Client: A phenylalanine set among charged residues on a helix stands out at this site on shikimate kinase from Lachnospiraceae.

The target sequence is: MNNIYLIGFMGCGKSTLAKNLAEALNMHCMDLDQLIEAKAGQSIRELFDEKGEEYFRDLETYYLKETSNLKNTIVSTGGGAVGREVNRQFLKAQMTFYLEWPFEVLYSRIAGDEKRPLSKSYEQLLELYQYRRALYEESAVYTIGCQDETPYLLVKKIIKLLQEK

The starting minibinder, 65 residues long, is: MEEFERILRRMMRRARGANREELEKLRDRLFFIMEVFVEHGEYTEEFAEEAERIYERLRRLLEEQ

Structure prediction before any mutation:
């Protein structure tokens, strides 16, 4: 089976869904951000602090393309992977699923606590969400509209789409 | 002083006299930094307040274009 890619805004549950989908399809599971950290020997935060944004984005592009050498693997990406056109072109050529959740659901997941500092960043995160949505849609073969589905139900939705393809 | 604060201050200096395209790139960079801290870092109250101040400054400058 060819590789499958999962993309979406932060908090959409890409990694969890990738693990569940991989189990259901008897596939491997790969988190792109974890791959970058393993190859660099540093966390993404450390890479950013020491080498900067462009260095991280260069690694992201390189390792995203390297995932084409994998077989039978579900790949989940970081939320910002769709920021570069070259990454979008790569993903558009793959079996890529966009996990589209309402912003309010995603925000509640990443905020965690009603009085957390993220309440001060609501408008900024909403603008980022709105900006990114078109980029995710451009990069995906399928957009999975999510509301309150469990990972199990989302796995079933994706499997049904793969069978109809 | 943390490295991201130096980066943010440098961004604010670059915003002075920047055209629309340059301001949009700075805003996009701010969004990237925010995303990194939400996904991989510590999204502290201090960071959130600083990010908000920078965002509002960039938004106002973009409106002036």
């Amino acid at each position: 089976m060819n590789n499958i890619y999962l993309i979406g805004f932060m908090g959409c549950g890409k990694s969890t869904l990738a693990k569940n989908l991989a189990e259901a399809l008897n596939m491997h599971c790969m988190d792109l951000d974890q791959l970058i950290e393993a190859k660099a020997g540093q966390s993404i935060r450390e890479l950013f602090d020491e080498k900067g944004e462009e260095y991280f984005r260069d690694l992201e592009t390189y390792y995203l393309k390297e995932t084409s050498n994998l077989k039978n693997t579900i790949v989940s990406t970081g939320g910002g992977a769709v920021g570069r056109e070259v990454n979008r072109q790569f993903l558009k050529a793959q079996m890529t699923f966009y996990l589209e959740w309402p912003f309010e659901v995603l925000y509640s997941r990443i905020a965690g606590d009603e009085k957390r500092p993220l309440s001060k960043s609501y408008e900024q995160l909403l603008e980022l969400y709105q900006y990114r949505r078109a980029l995710y849609e451009e990069s995906a073969v399928y957009t999975i509209g999510c509301q309150d589905e469990t990972p199990y139900l989302l796995v079933k939705k994706i499997i049904k789409l793969l069978q109809e393809k | 002083m943390e490295e991201f604060e130096r980066i943010l201050r440098r961004m604010m200096r670059r915003a002075r006299g920047a055209n629309r395209e340059e301001l949009e790139k700075l805003r996009d960079r701010l969004f990237f930094i925010m995303e990194v801290f939400v996904e991989h870092g510590e999204y502290t109250e201090e960071f959130a307040e600083e990010a908000e101040r920078i965002y509002e400054r960039l938004r106002r400058l973009l409106e002036e274009q």

Consultant: That phenylalanine is target F48. All structures here are computed, and every effect on binding is a judgment drawn from how a prediction rates the interface, not a measurement. Each trial mutates the template, meaning the best binder design so far.

Client: What does F to Y at position 32, in helix 2, do?

Consultant: It outperforms the start in silico and becomes the template. The start has no reliable placement, whereas Y32 nestles against target E53, F56, R57, E60 and G80 and hydrogen bonds to E60. The added hydroxyl probably anchors the ring in these partly polar surroundings.

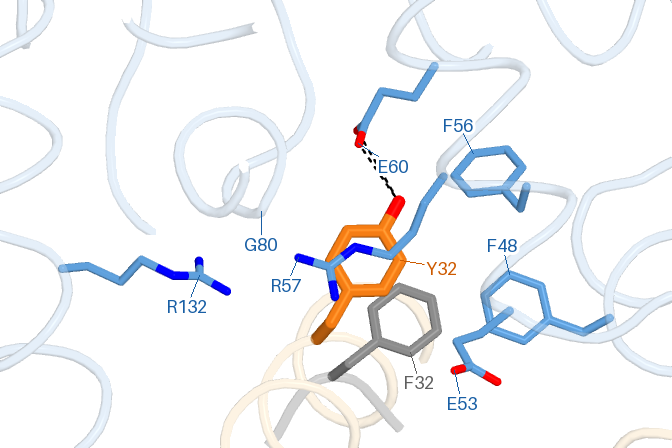
F to Y at position 32, with the old side chain gray, the new one orange and target residues, including F56, R57 and E60, blue. Only one of the repeated predictions is pictured each time, with dashes for its possible hydrogen bonds; the text counts only contacts that most of the models share.

Client: And R to W at position 29, on the same helix?

Consultant: That is a poorer predicted binder, so R29 stays. Its salt bridge to target E53 is lost, and the binder no longer docks convincingly. A bulky neutral ring apparently cannot replace that charge pairing.

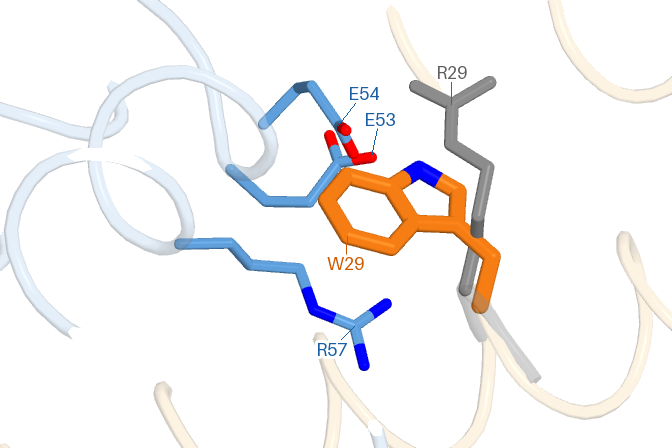
R to W at position 29, overlaid on the earlier pose beside target E53, E54 and R57.

Client: What about Y to M at position 43, in the loop after helix 2?

Consultant: It underperforms badly in silico and is dropped. Y43 rests against target P117 and L118 and hydrogen bonds to S121. Methionine lacks both ring and hydroxyl, but the variant's placement is too uncertain to establish the cause.

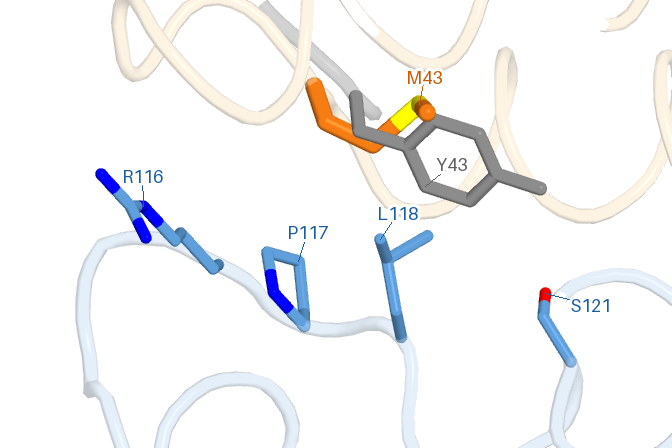
Y to M at position 43, near target P117, L118 and S121.

Client: Suppose helix 2 takes E to T at position 35, V to M at position 36 and H to N at position 40?

Consultant: The result is a far poorer predicted binder, and the template stands. There, E35 forms a salt bridge with target R132 and a hydrogen bond to the G80 backbone, V36 meets target F48, and H40 hydrogen bonds to target D33. The variant has no dependable pose, and the blame cannot be divided.

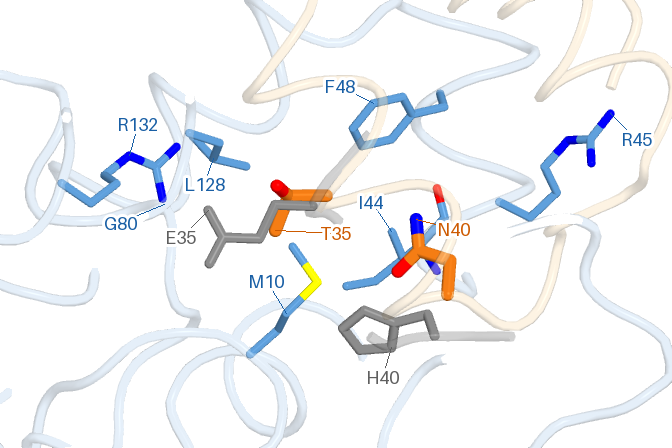
E to T at position 35 and H to N at position 40, overlaid on the earlier pose near target I44, G80 and R132.

Client: How does D to E at position 28, also in helix 2, fare?

Consultant: It is a better predicted binder and is carried forward. The salt bridge to target R57 remains, and E28 also lies against target Y131. One extra methylene seems to supply useful reach while preserving the charge.

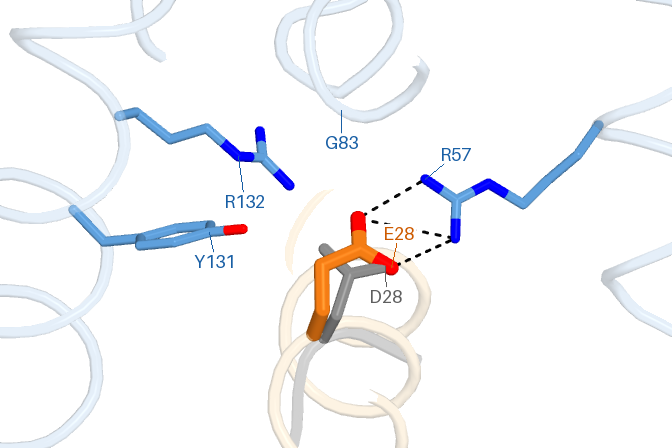
D to E at position 28, with target R57, Y131 and R132.

Client: And V to W at position 38, further along that helix?

Consultant: It underperforms in silico, so valine stays. V38 sits against target M10 and L118. Tryptophan keeps M10 and trades L118 for target G11, I110, D113 and R116, while binder E35 loses its hydrogen bond to target G80. The large ring may be unsettling its neighbours.

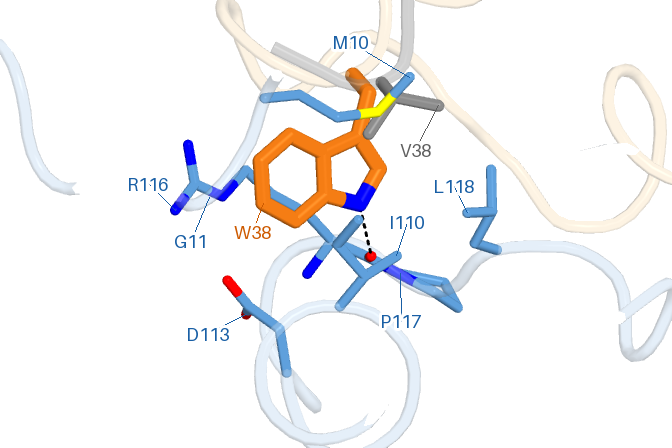
V to W at position 38, among target M10, I110, R116 and L118.

Client: What of E to R at position 3, in helix 1, with Y to W at position 55, in helix 3?

Consultant: The pair ties with the template in silico and is not kept. Position 3 gives up a backbone hydrogen bond to target D49 for a glancing contact. W55 retains tyrosine's contacts with target Q124 and E127, hydrogen bond included, and adds E123. Gains and losses may cancel.

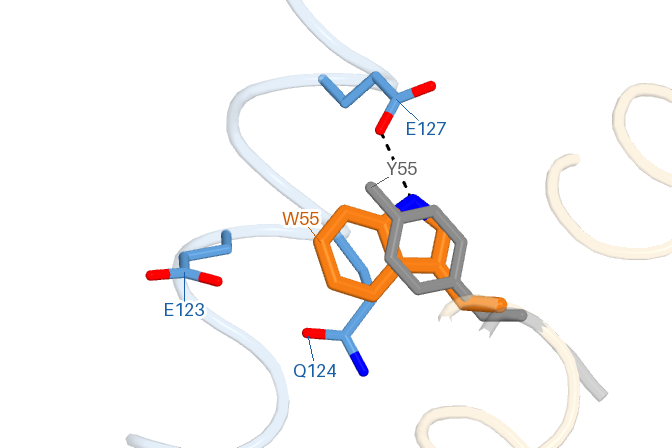
Y to W at position 55, beside target E123, Q124 and E127.

Client: How about E to D at position 35?

Consultant: Predicted binding is about the same, so the template is unchanged. The shorter acid loses a hydrogen bond to the target M10 backbone but still reaches G80 and R132, which appears to be enough.

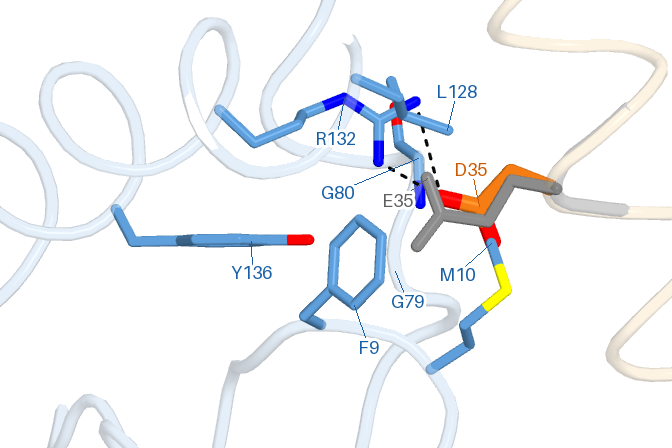
E to D at position 35, with target M10, G80 and R132.

Client: What if E to R at position 3 and Y to W at position 55 come with E to R at position 52, in helix 3?

Consultant: This trial outperforms the template in silico, and all three are kept. R3 leans on target D49, W55 again adds target E123, and binder F31 gains target Y131. Since the pair alone ties, R52 seems to tip the balance. Its contacts do not explain why: like the glutamate, it only grazes target Q124.

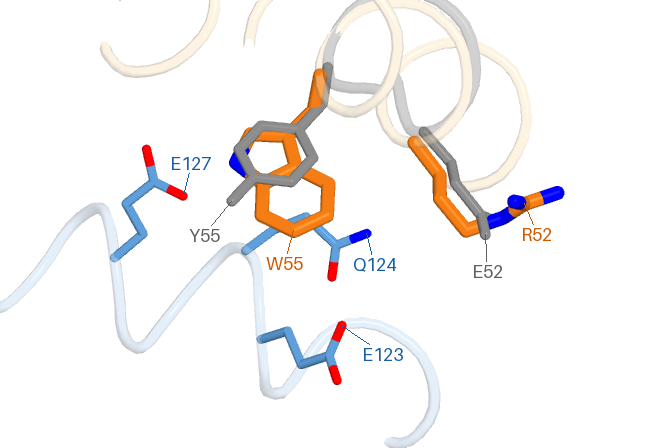
Y to W at position 55 and E to R at position 52, near target E123, Q124 and E127.

Client: And E to R at position 28 with E to S at position 45, in helix 3?

Consultant: A much poorer predicted binder results, and neither is kept. E28 pairs with target R57 and R132, whereas R28 retains only the contact with target Y131. S45 loses a salt bridge to target K120. Placing a positive charge beside two arginines is plausibly costly, though neither mutation is isolated.

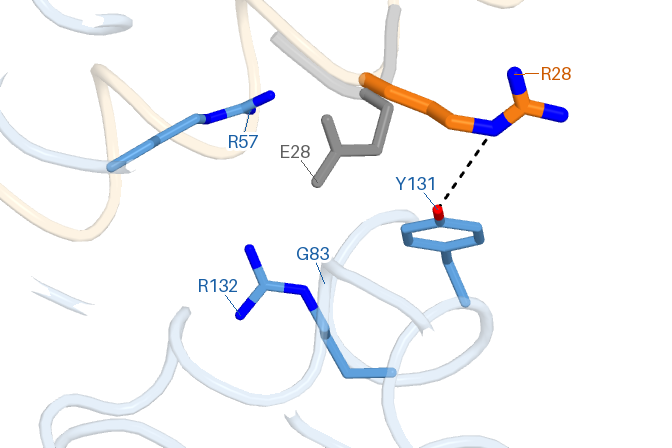
E to R at position 28, with target R57, Y131 and R132.

Client: What happens with E to M at position 35 and Y to V at position 43?

Consultant: They underperform by a wide margin in silico and are discarded. M35 still lies against target G79 and G80 but lacks the acid's polar links to G80, R132 and Y136. V43 makes no lasting contact, and the binder shifts. Either mutation could be responsible.

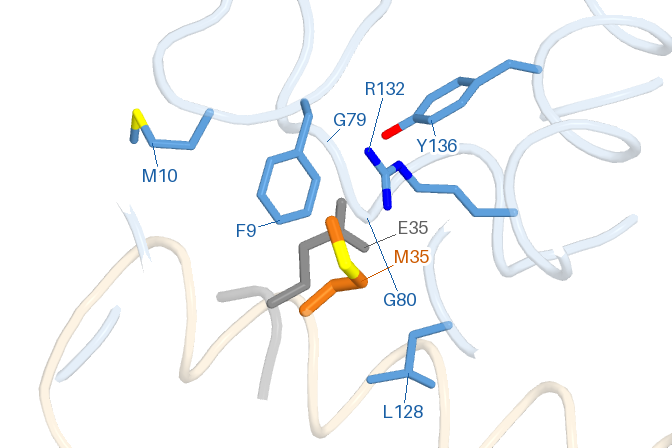
E to M at position 35, among target F9, G79, G80 and R132.

Client: How does E to L at position 2, in the binder's opening loop, compare?

Consultant: It comes out level in silico, and E2 stays. Glutamate pairs with target R45 but also sits near the negative D49, while leucine merely brushes R45. Removing an attraction and a repulsion together may even out.

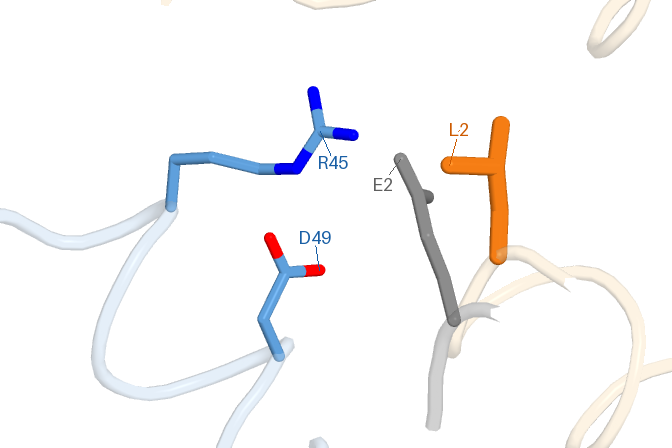
E to L at position 2, beside target R45 and D49.

Client: What about E to D at position 35 with A to S at position 51, in helix 3?

Consultant: Together they give a better predicted binder, the new template. D35 keeps the salt bridge to target R132 but loses the hydrogen bonds to G80 and Y136. S51 skims target Q124, where alanine has no steady contact, and binder R3 gains a hydrogen bond to the target D49 backbone. Aspartate's earlier tie hints that serine matters, but that trial uses a different template.

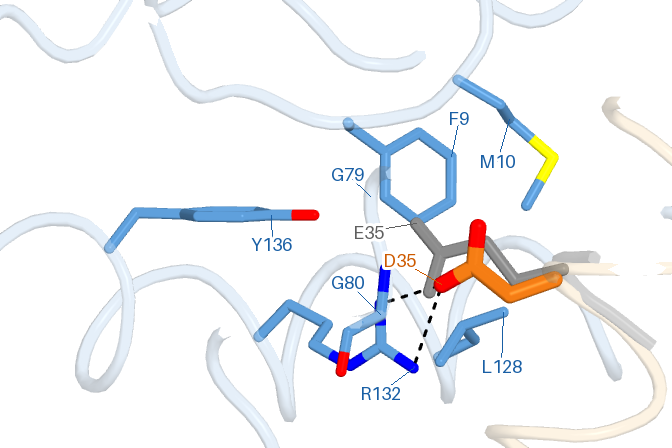
E to D at position 35, with target G80, R132 and Y136.

Client: And R to Y at position 29 with E to Q at position 39, both in helix 2?

Consultant: That variant underperforms heavily in silico and is set aside. Y29 still touches target E53, and Q39 still hydrogen bonds to the target G79 backbone, but the salt bridges to target E53 and K14 vanish. The charges likely matter, although their shares are unknown.

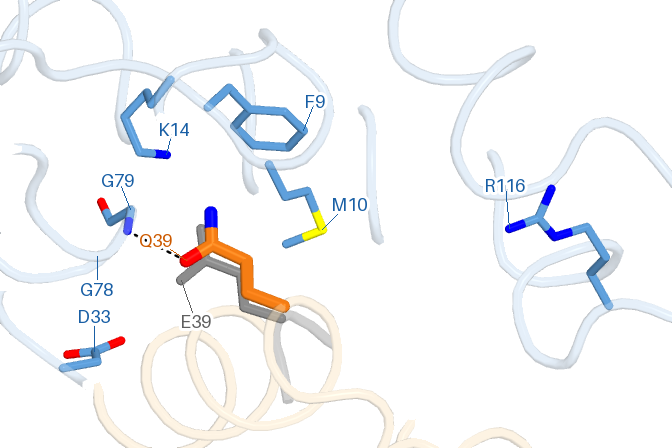
E to Q at position 39, near target K14, D33 and G79.

Client: What do E to M at position 42 and Y to A at position 43 do in the loop?

Consultant: They outperform the template in silico and are both adopted. M42 gives up the salt bridge to target R45 but still lies along it and reaches F48. A43 loses the hydrogen bond to target S121 and scarcely meets P117 and L118. New hydrophobic contact may compensate, though the credit cannot be split. In this setting, Y43 is dispensable.

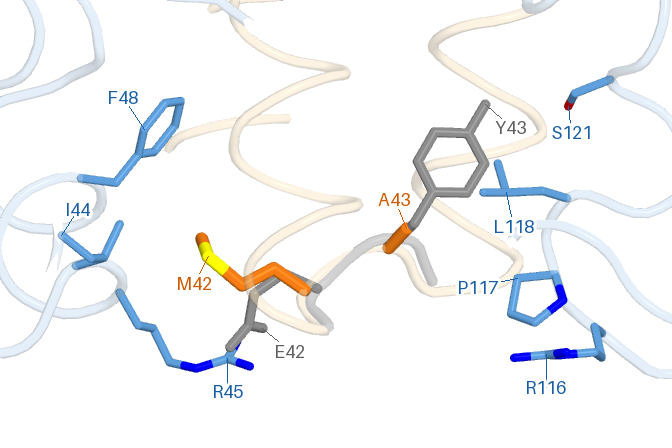
E to M at position 42 and Y to A at position 43, with target R45, F48, P117 and L118.

Client: How about E to H at position 45?

Consultant: It matches the template in silico and is not retained. Both side chains rest on target P117, and histidine's added hydrogen bond to the K115 backbone brings no evident benefit.

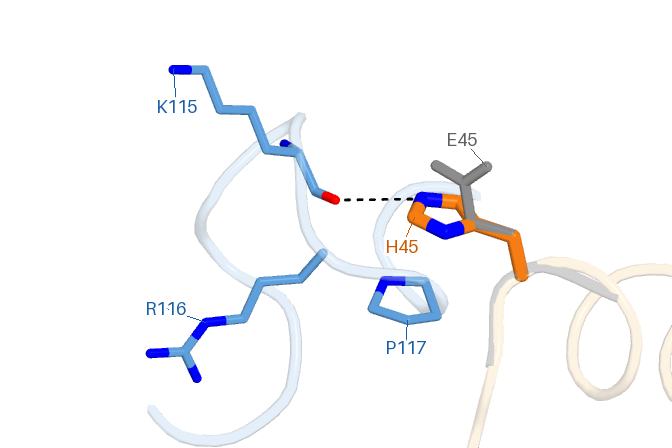
E to H at position 45, beside target K115, R116 and P117.

Client: And R to K at position 3, plus F to Y at position 31 and V to L at position 38 in helix 2?

Consultant: This is a poorer predicted binder, so the template holds. R3 hydrogen bonds to the backbone of target D49, E50 and K51, while lysine reaches only D49. Y31 adds a hydrogen bond to target E127, and L38 keeps valine's partners. Losing arginine's branched set of donors is a possible cause, but it is not isolated.

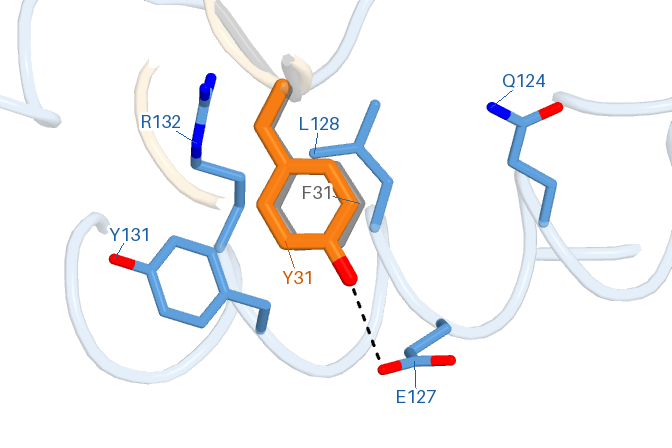
F to Y at position 31, near target E127, L128 and Y131.

Client: Which design is best overall?

Consultant: The template that takes up M42 and A43, a far better predicted binder than the start, with a confidently modelled interface. It also carries R3, E28, Y32, D35, S51, R52 and W55.

Its sequence is: MERFERILRRMMRRARGANREELEKLRERLFYIMDVFVEHGMATEEFAEESRRIWERLRRLLEEQ

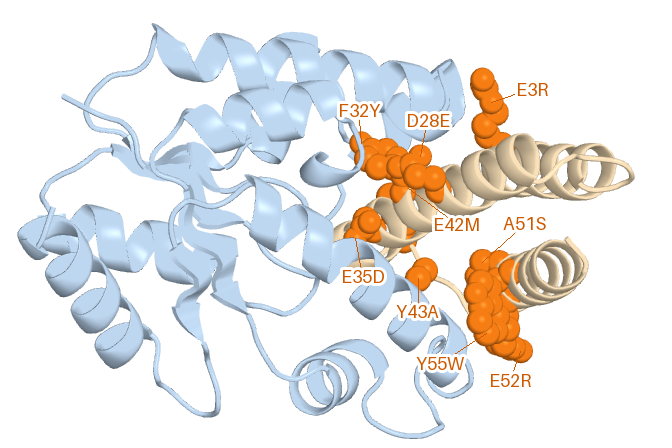
The final complex, with the target pale blue, the binder pale orange and side chains that differ from the start as orange spheres.

Client: So what does this target want from a binder?

Consultant: The predictions favor an interface carried by helix 2, with tyrosine at 32 hydrogen bonding to target E60. Complementary charges surround it: glutamate at 28 for target R57, arginine at 29 for target E53, either acid at 35 for target R132, and glutamate at 39 for target K14. Hydrophobic binder residues F4, I7, I33, F37 and M42 cover target F48. On the other helices, R3 engages the target backbone around D49, and W55 meets target E127.

They disfavor tryptophan at 29 or 38, and combinations that remove or reverse those helix 2 charges. Position 43 calls for caution, since methionine alone fares badly while alanine alongside M42 does well in a later template.